# Mutating a minibinder against an NYN domain protein

The target is an NYN domain-containing protein from unclassified Elusimicrobiota, possibly a single domain of the full protein. The site spans a helix, neighbouring strands and several loops, and mixes aromatic side chains with charged and polar ones.

Target sequence: MRLYIVDGSNAVRRGDYDPRFPEMDEARHEEFLDRVTRAAEPLDGGILIQIFFDGPRRETFPVDTPVQVRFAFDGDADAGILDAVRYRMQSGKGVVVVTQDRDLADQVKEEGAKVIRFSEFETRLRERRA

Starting design, a helical minibinder of 65 residues: SEEERLKLMLKMVDKFVKEFKELKKKYGAKIVEKAIENMKKQVRSLGFSEKEVELMEKMLKKAIA

A model of the two together, with the target as the first chain:
């Protein structure tokens, strides 16, 4: 079963982020999570999705969703993504990382993961290629 | 290697322990129970075996009791 690890804060801050309006950032996180969850719902049992967000967050996670959400304890989601990739590769399983952060992309590729952009990820979910 | 795998598992449990102690203090035991079930799903998705998941859950519950 294919695992997608999504750099969620990178996704929501791709060019729409404005630090003067932090309440808009929170809404974008919620909208992104909701959009991915809806797109993944028809694919339930066919793919696994983990979305990583920066920073400590309020812990009101839904149970029994096709999308797993993780938060950085120390505000650094990149380290958590790398650890998850390393463990997934140690298990002899493949992983696709979704990010447009060049440094993170380089690091996860060195670990053997594949990297795709957010537009490709959304296309795969929409076209059920997962 | 098996040693590297064990080191990664323990590192991950240590992070969960820190996070779940804060959750328990802030929101109480009921939220932590939900978080534990989510953690089990998340680590299964990374490829942990059922024996490893059970061990991680046991270590986490003991540490945050």
């Amino acid at each position: 079963m294919r695992l997608y690890i999504v750099d969620g804060s990178n996704a929501v801050r791709r060019g729409d982020y404005d630090p003067r309006f932090p309440e808009m950032d929170e809404a974008r996180h919620e909208e992104f999570l909701d959009r991915v969850t809806r797109a993944a719902e028809p694919l339930d049992g066919g793919i696994l999705i983990q979305i990583f967000f920066d920073g400590p967050r309020r812990e009101t996670f839904p149970v029994d969703t096709p999308v797993q959400v993780r938060f950085a304890f120390d505000g650094d989601a990149d380290a958590g993504i790398l650890d998850a990739v390393r463990y997934r590769m140690q298990s002899g399983k493949g992983v696709v990382v979704v990010t447009q952060d060049r440094d993170l992309a380089d690091q996860v590729k060195e670990e053997g993961a594949k990297v795709i952009r957010f537009s490709e990820f959304e296309t795969r979910l929409r076209e059920r290629r997962a | 290697s098996e040693e590297e795998r064990l080191k990664l598992m323990l590192k991950m449990v240590d992070k969960f322990v820190k996070e779940f102690k804060e959750l328990k203090k802030k929101y109480g035991a009921k939220i932590v129970e939900k978080a534990i079930e989510n953690m089990k799903k998340q680590v299964r998705s990374l490829g942990f075996s059922e024996k490893e998941v059970e061990l991680m859950e046991k270590m986490l519950k003991k540490a945050i009791a």

All structures and effects on binding are computed, with nothing measured experimentally. Each round mutates the parent, meaning the best design so far.

## The edge along the target's loops

Round 1 tests K26R+Y27F+K34E. Binder Lys26 has no steady partner, Tyr27 grazes target Arg58 and Glu59, and binder Lys34 grazes target Val63. Within the binder, this change decreases predicted affinity for the target, so it is dropped. Phe27 rests against target Arg57 and Arg58, while Arg26 and Glu34 make only glancing contact. Binder Arg5 loses a hydrogen bond to target Ser91, but other contacts form, leaving the cause unclear.

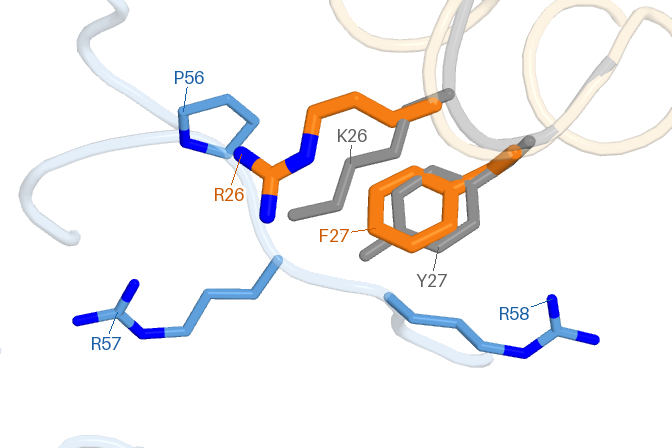
Y27F and K26R near target Pro56, Arg57 and Arg58, with the old binder laid onto the new pose, old side chains gray, new ones orange and target residues blue. Throughout, dashed lines are the polar contacts of just the one model drawn; only those that persist from model to model count as bonds in the text.

## The target's helix and neighbouring strands

Round 2 tests L8I+Y27F+S45I. Binder Leu8 lies against target Arg86 and Tyr87, and binder Tyr27 skims a loop. Ser45, in the binder's second helix, hydrogen-bonds to target Gln68 and, through its backbone, Arg88. Of note, the set greatly weakens predicted affinity. The variant cannot be placed reliably on the target. Crowding by the branched Ile45 is one possibility.

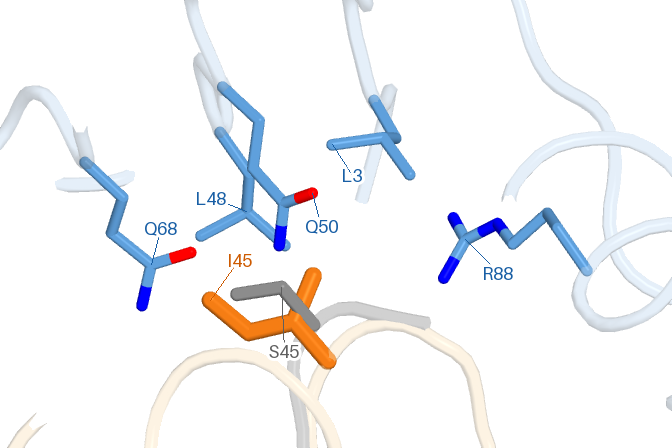
S45I beside target Gln50, Gln68 and Arg88.

Round 3 introduces L23I+S45L+L46E. Binder Leu23 has no steady contact and Ser45 bonds as above. Binder Leu46 covers target Ala84, with its backbone bonded to target Ser91. Under these mutations, modelled binding is far worse, and no dependable pose emerges. Burying a carboxylate in place of Leu46 is probably costly, though bulk at position 45 may also contribute.

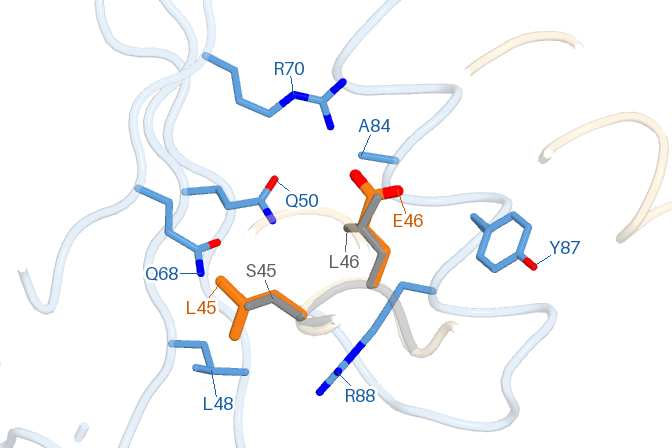
L46E and S45L laid onto the parent's pose, near target Gln68, Ala84, Tyr87 and Arg88.

Round 4 makes L8M+K11E+K15T in the binder's first helix. Lys11 and Lys15 both form salt bridges with target Asp83, and binder Leu8 meets target Arg86 and Tyr87. The variant's computed affinity falls sharply, and its placement is uncertain. Removing both positive charges and putting an acid beside Asp83 plausibly turns attraction into repulsion.

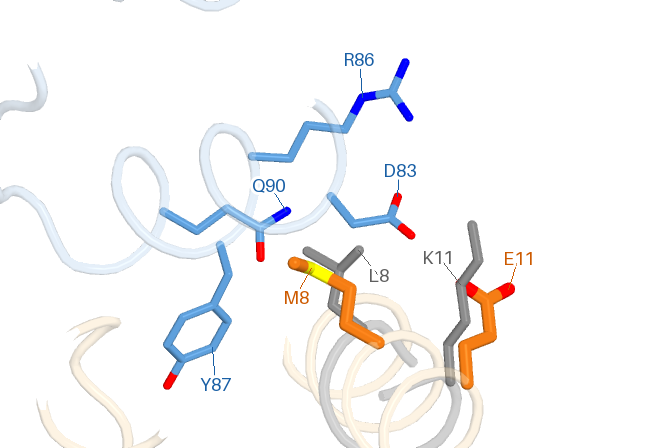
L8M and K11E with target Asp83, Arg86, Tyr87 and Gln90.

Round 5 tests L23V+Q42E+L46A. Binder Gln42 lies across target Gln68 and Arg70 and hydrogen-bonds with Gln50 and the Val69 backbone. Binder Leu46 covers target Ala84, while binder Leu23 lacks a partner. The change greatly decreases the binder's expected affinity, leaving no trustworthy pose. Glutamate's side chain cannot donate glutamine's hydrogen bond, and alanine offers less nonpolar surface than leucine; either could matter.

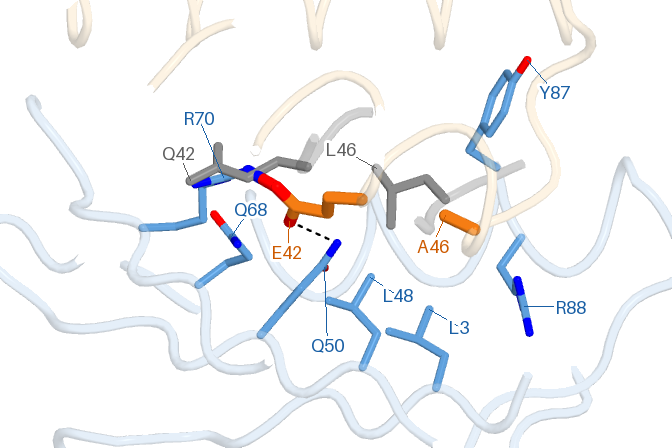
Q42E and L46A among target Gln50, Gln68, Arg70 and Tyr87.

Round 6 applies F48A, still to the starting design. Phe48 sits in the loop after the binder's second helix, against target Tyr87. This mutation improves predicted affinity, and the variant becomes the parent. Ala48 still touches Tyr87, which now also meets binder Leu46 and accepts a backbone hydrogen bond from binder Arg5. Binder Lys15 switches from target Asp83 to Asp74. Removing the ring probably lets the binder settle around the tyrosine.

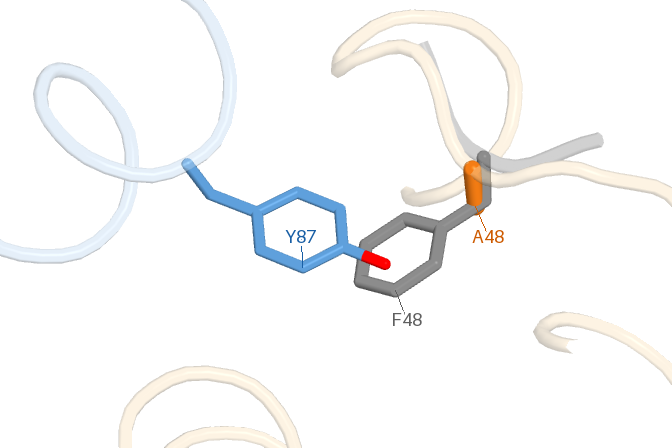
F48A beside target Tyr87.

Round 7 tests R5V+L23W+L46W. Binder Arg5 hydrogen-bonds to target Tyr87 and Ser91, binder Leu23 touches target Arg57, and binder Leu46 covers target Ala84 and Tyr87. With these mutations, predicted binding is much worse. Val5 keeps contact with Tyr87 but loses the hydrogen bonds, Trp23 stays on Arg57, and Trp46 additionally reaches target Gln50. The lost arginine bonds or an oversized residue at 46 may be responsible.

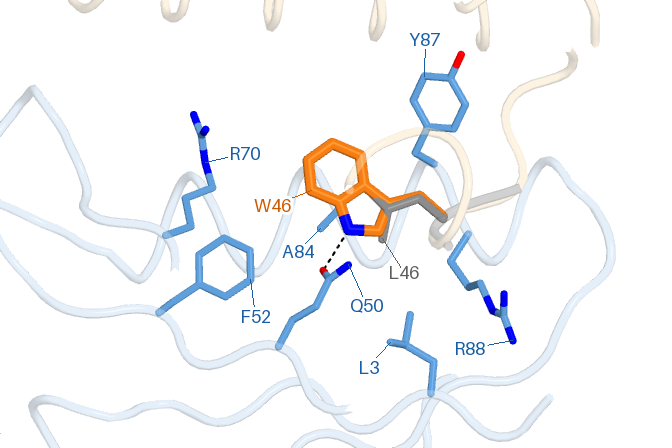
L46W among target Gln50, Ala84, Tyr87 and Arg88.

Round 8 isolates L8I, where binder Leu8 rests on target Asp83, Arg86 and Tyr87. The variant's predicted affinity is roughly maintained, and the parent keeps leucine. Isoleucine touches the same residues, suggesting that either aliphatic shape fits. L8I alone is therefore unlikely to explain round 2.

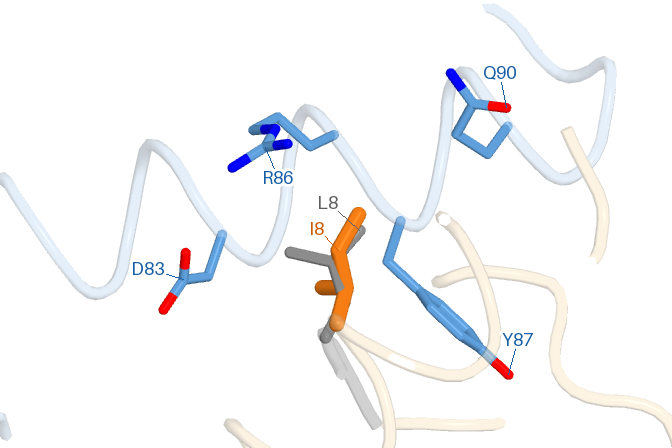
L8I against target Asp83, Arg86, Tyr87 and Gln90.

Round 9 makes A48I, replacing the binder alanine next to target Tyr87. Within the binder, this change greatly decreases modelled affinity, so Ala48 stays. Ile48 still meets the tyrosine, but binder Arg5 loses its hydrogen bonds to target Ser91 and the Tyr87 backbone. Together with round 6, this suggests that bulk at 48 interferes with neighbouring contacts.

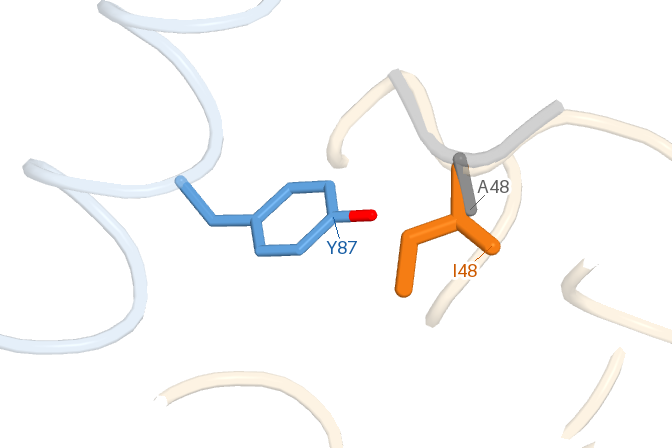
A48I beside target Tyr87.

## Around target Gln68 and Phe73

Round 10 tests E22V+K26R+S45G. Binder Glu22 lies on target Phe73, binder Lys26 has no steady partner, and binder Ser45 bonds to target Gln68 and Arg88. The set improves predicted affinity and is carried forward. Val22 stays on Phe73, and Arg26 brushes target Pro56 and Arg57. Gly45 gives up the Gln68 bond but keeps the backbone bond to Arg88. Glycine may allow a closer approach, consistent with rounds 2 and 3, although its effect is not isolated.

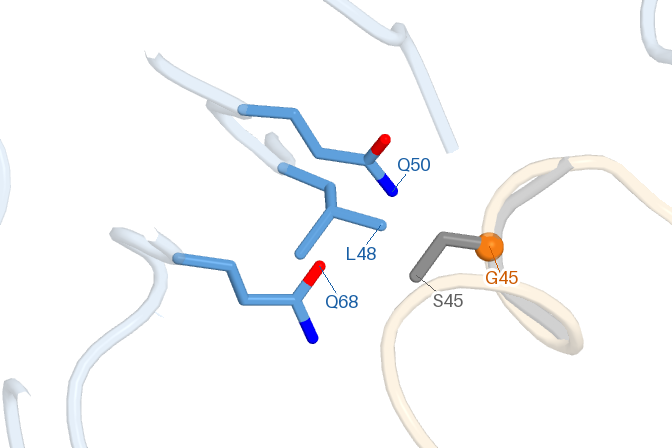
S45G near target Leu48, Gln50 and Gln68.

Round 11 introduces F16Y+N38Y+K41R. Binder Phe16 rests on target Arg70, while binder Asn38 and Lys41 only skim the target near Phe61 and Gln68, respectively. Under these mutations, computed binding is essentially unaffected, and the parent stands. Tyr16 adds a hydrogen bond to Arg70, Tyr38 meets target Phe61, Gln68 and the Val69 backbone, and binder Arg41 remains peripheral. The new bonds may merely replace bonds to water.

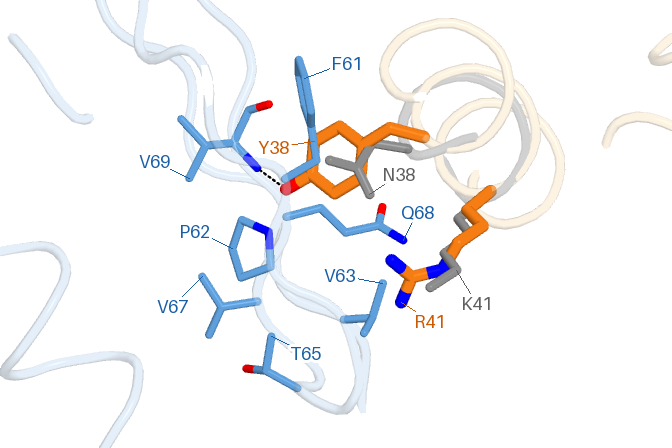
N38Y and K41R along target Phe61, Pro62, Gln68 and Val69.

Round 12 is the reversion V22E, at the binder valine lying on target Phe73. The variant's expected affinity is about the same, and Val22 is retained. Glutamate also rests on the ring, which binder Arg26 now joins. The gain in round 10 therefore probably comes from S45G, K26R or both.

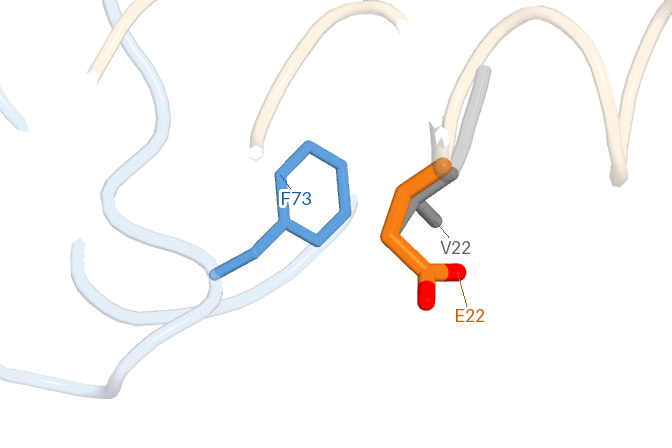
V22E against target Phe73.

## The Asp83 and Tyr87 face and the Phe61 loop

Round 13 tests R5M+K11Y+I31K. Binder Arg5 hydrogen-bonds to target Tyr87 and Ser91, binder Lys11 pairs with target Asp83, and binder Ile31 touches target Phe61. The change sharply decreases the binder's predicted affinity. Met5 and Tyr11 keep packing contacts without the polar bonds, and Lys31 trades Phe61 for a salt bridge to target Glu59. Binder Glu19 also loses its bridge to target Arg70. As in round 7, removing Arg5 is a plausible contributor.

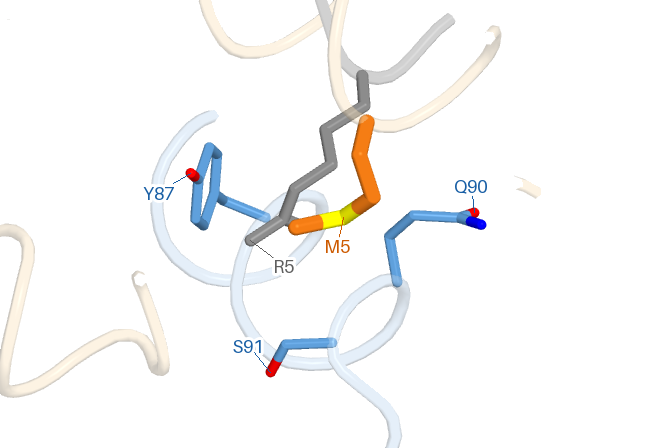
R5M beside target Tyr87, Gln90 and Ser91.

Round 14 makes K11H+N38R+A48T. Binder Lys11 pairs with target Asp83, binder Asn38 skims target Phe61 and Pro62, and binder Ala48 touches target Tyr87. This combination greatly weakens modelled affinity. His11 hydrogen-bonds to Asp83, Arg38 hardly engages the loop, and Thr48 stays on Tyr87. Threonine branches near the backbone as isoleucine does, so round 9 makes it a suspect.

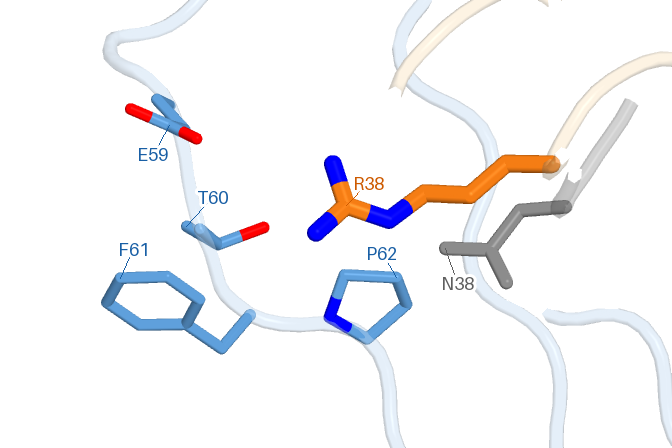
N38R near target Glu59, Thr60, Phe61 and Pro62.

Round 15 tests I31N+L46V+A48W. Binder Ile31 rests on target Phe61, while binder Leu46 and Ala48 together cover target Ala84 and Tyr87. Under these mutations, predicted binding is far worse. Asn31 leaves Phe61, Val46 lacks the backbone bond to target Ser91, and binder Arg5 loses its bonds to Tyr87 and Ser91. Trp48 still contacts the tyrosine and may hold its neighbours away, though all three mutations could contribute.

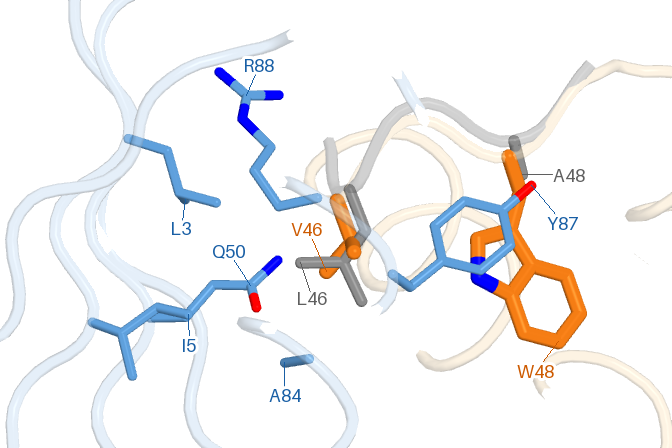
L46V and A48W near target Gln50, Ala84, Tyr87 and Arg88.

Round 16 introduces K15M+I31F+L46I. Binder Lys15 pairs with target Asp74 and touches Gly80; binder Ile31 and Leu46 sit as above. The variant's computed affinity decreases, so the parent remains the round 10 design. Phe31 and Ile46 preserve the nonpolar contacts, but Met15 only brushes target Arg70, which loses its packing with binder Phe16 and its bridge to binder Glu19. The missing charge pairs are a likely cause.

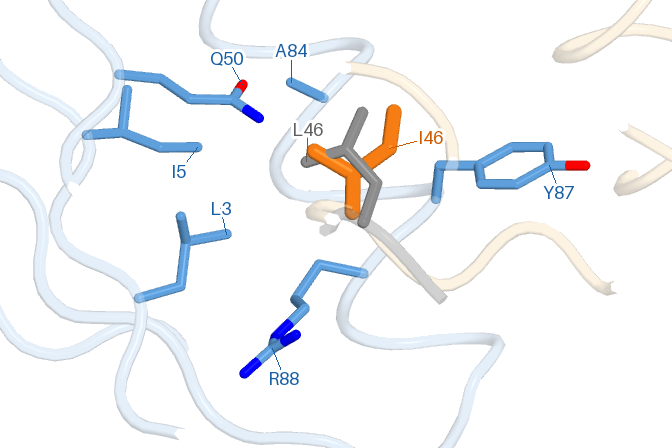
L46I among target Gln50, Ala84, Tyr87 and Arg88.

Round 17 tests K11R+R26K+A35L. Binder Lys11 pairs with target Asp83, binder Arg26 brushes target Pro56 and Arg57, and binder Ala35 touches target Phe61. Within the binder, this change increases predicted affinity, giving a new parent. Arg11 adds packing to the salt bridge, though it remains near the positive target Arg86. Lys26 bonds to the target's Arg58 backbone, Leu35 lies on Phe61, and binder Glu19 gains a bond to the target's Phe71 backbone. Fuller packing may help, but no mutation can be credited alone.

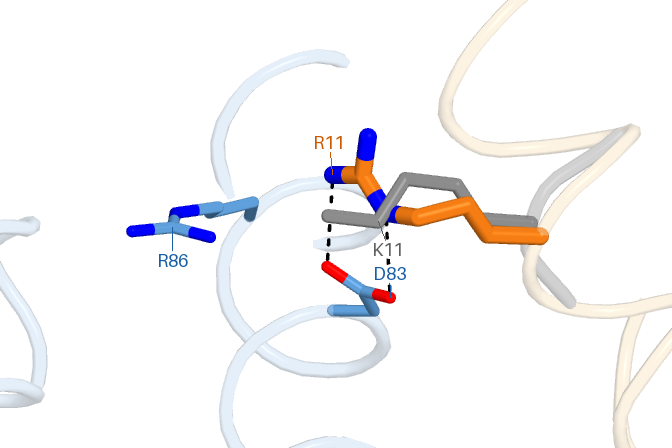
K11R beside target Asp83 and Arg86.

Round 18 makes R11H, replacing the binder arginine that pairs with target Asp83 near Arg86. The mutation leaves predicted affinity about as it is, and Arg11 is kept. His11 rests on Asp83 and hydrogen-bonds to it, so a salt bridge appears dispensable here, perhaps because repulsion from Arg86 also eases. This points away from histidine as the cause of the loss in round 14.

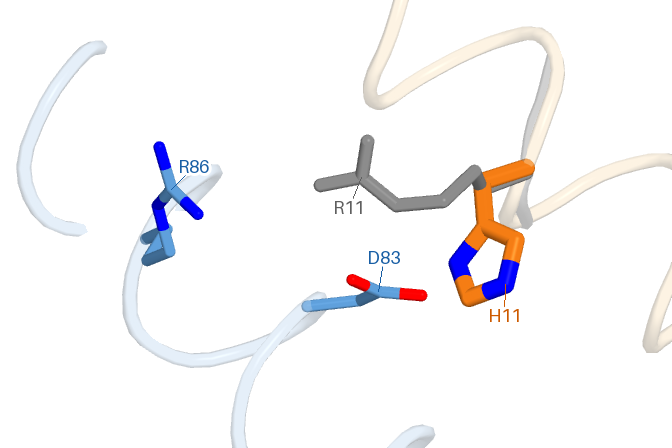
R11H beside target Asp83 and Arg86.

## The whole interface

The best design comes from round 17 and carries K11R+E22V+A35L+S45G+F48A, with position 26 back to lysine. It is predicted to bind far better than the starting design, and its interface is modelled with confidence.

Final sequence: SEEERLKLMLRMVDKFVKEFKVLKKKYGAKIVEKLIENMKKQVRGLGASEKEVELMEKMLKKAIA

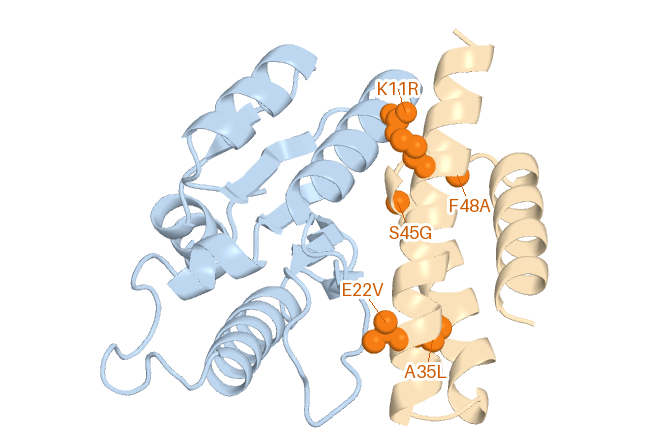
The final complex, with the target pale blue, the binder pale orange and side chains that differ from the start as orange spheres.

The predictions favor a binder that fits closely around target Tyr87. On the binder, that means arginine at 5 for hydrogen bonds, leucine or isoleucine at 8, leucine at 46 and alanine at 48. The small residue at 48 has the firmest support, because single mutations test it in both directions. Glycine at 45 and leucine at 35, the latter facing target Phe61, are favored only as parts of combinations.

Around this core, the favored designs match the target's polar groups. Binder position 11 offers arginine or histidine to target Asp83, binder Lys15 pairs with target Asp74, binder Glu19 pairs with target Arg70, and binder Gln42 bonds to the target's Val69 backbone. Position 22 accepts valine or glutamate against target Phe73.

The predictions disfavor bulky or branched residues at binder position 48. With less certainty, since these mutations come in groups, they also disfavor large side chains at 45, replacing Arg5, Lys15 or Leu46, and acids at 11 or 42. Extra contacts at the rim do not by themselves promise better predicted binding.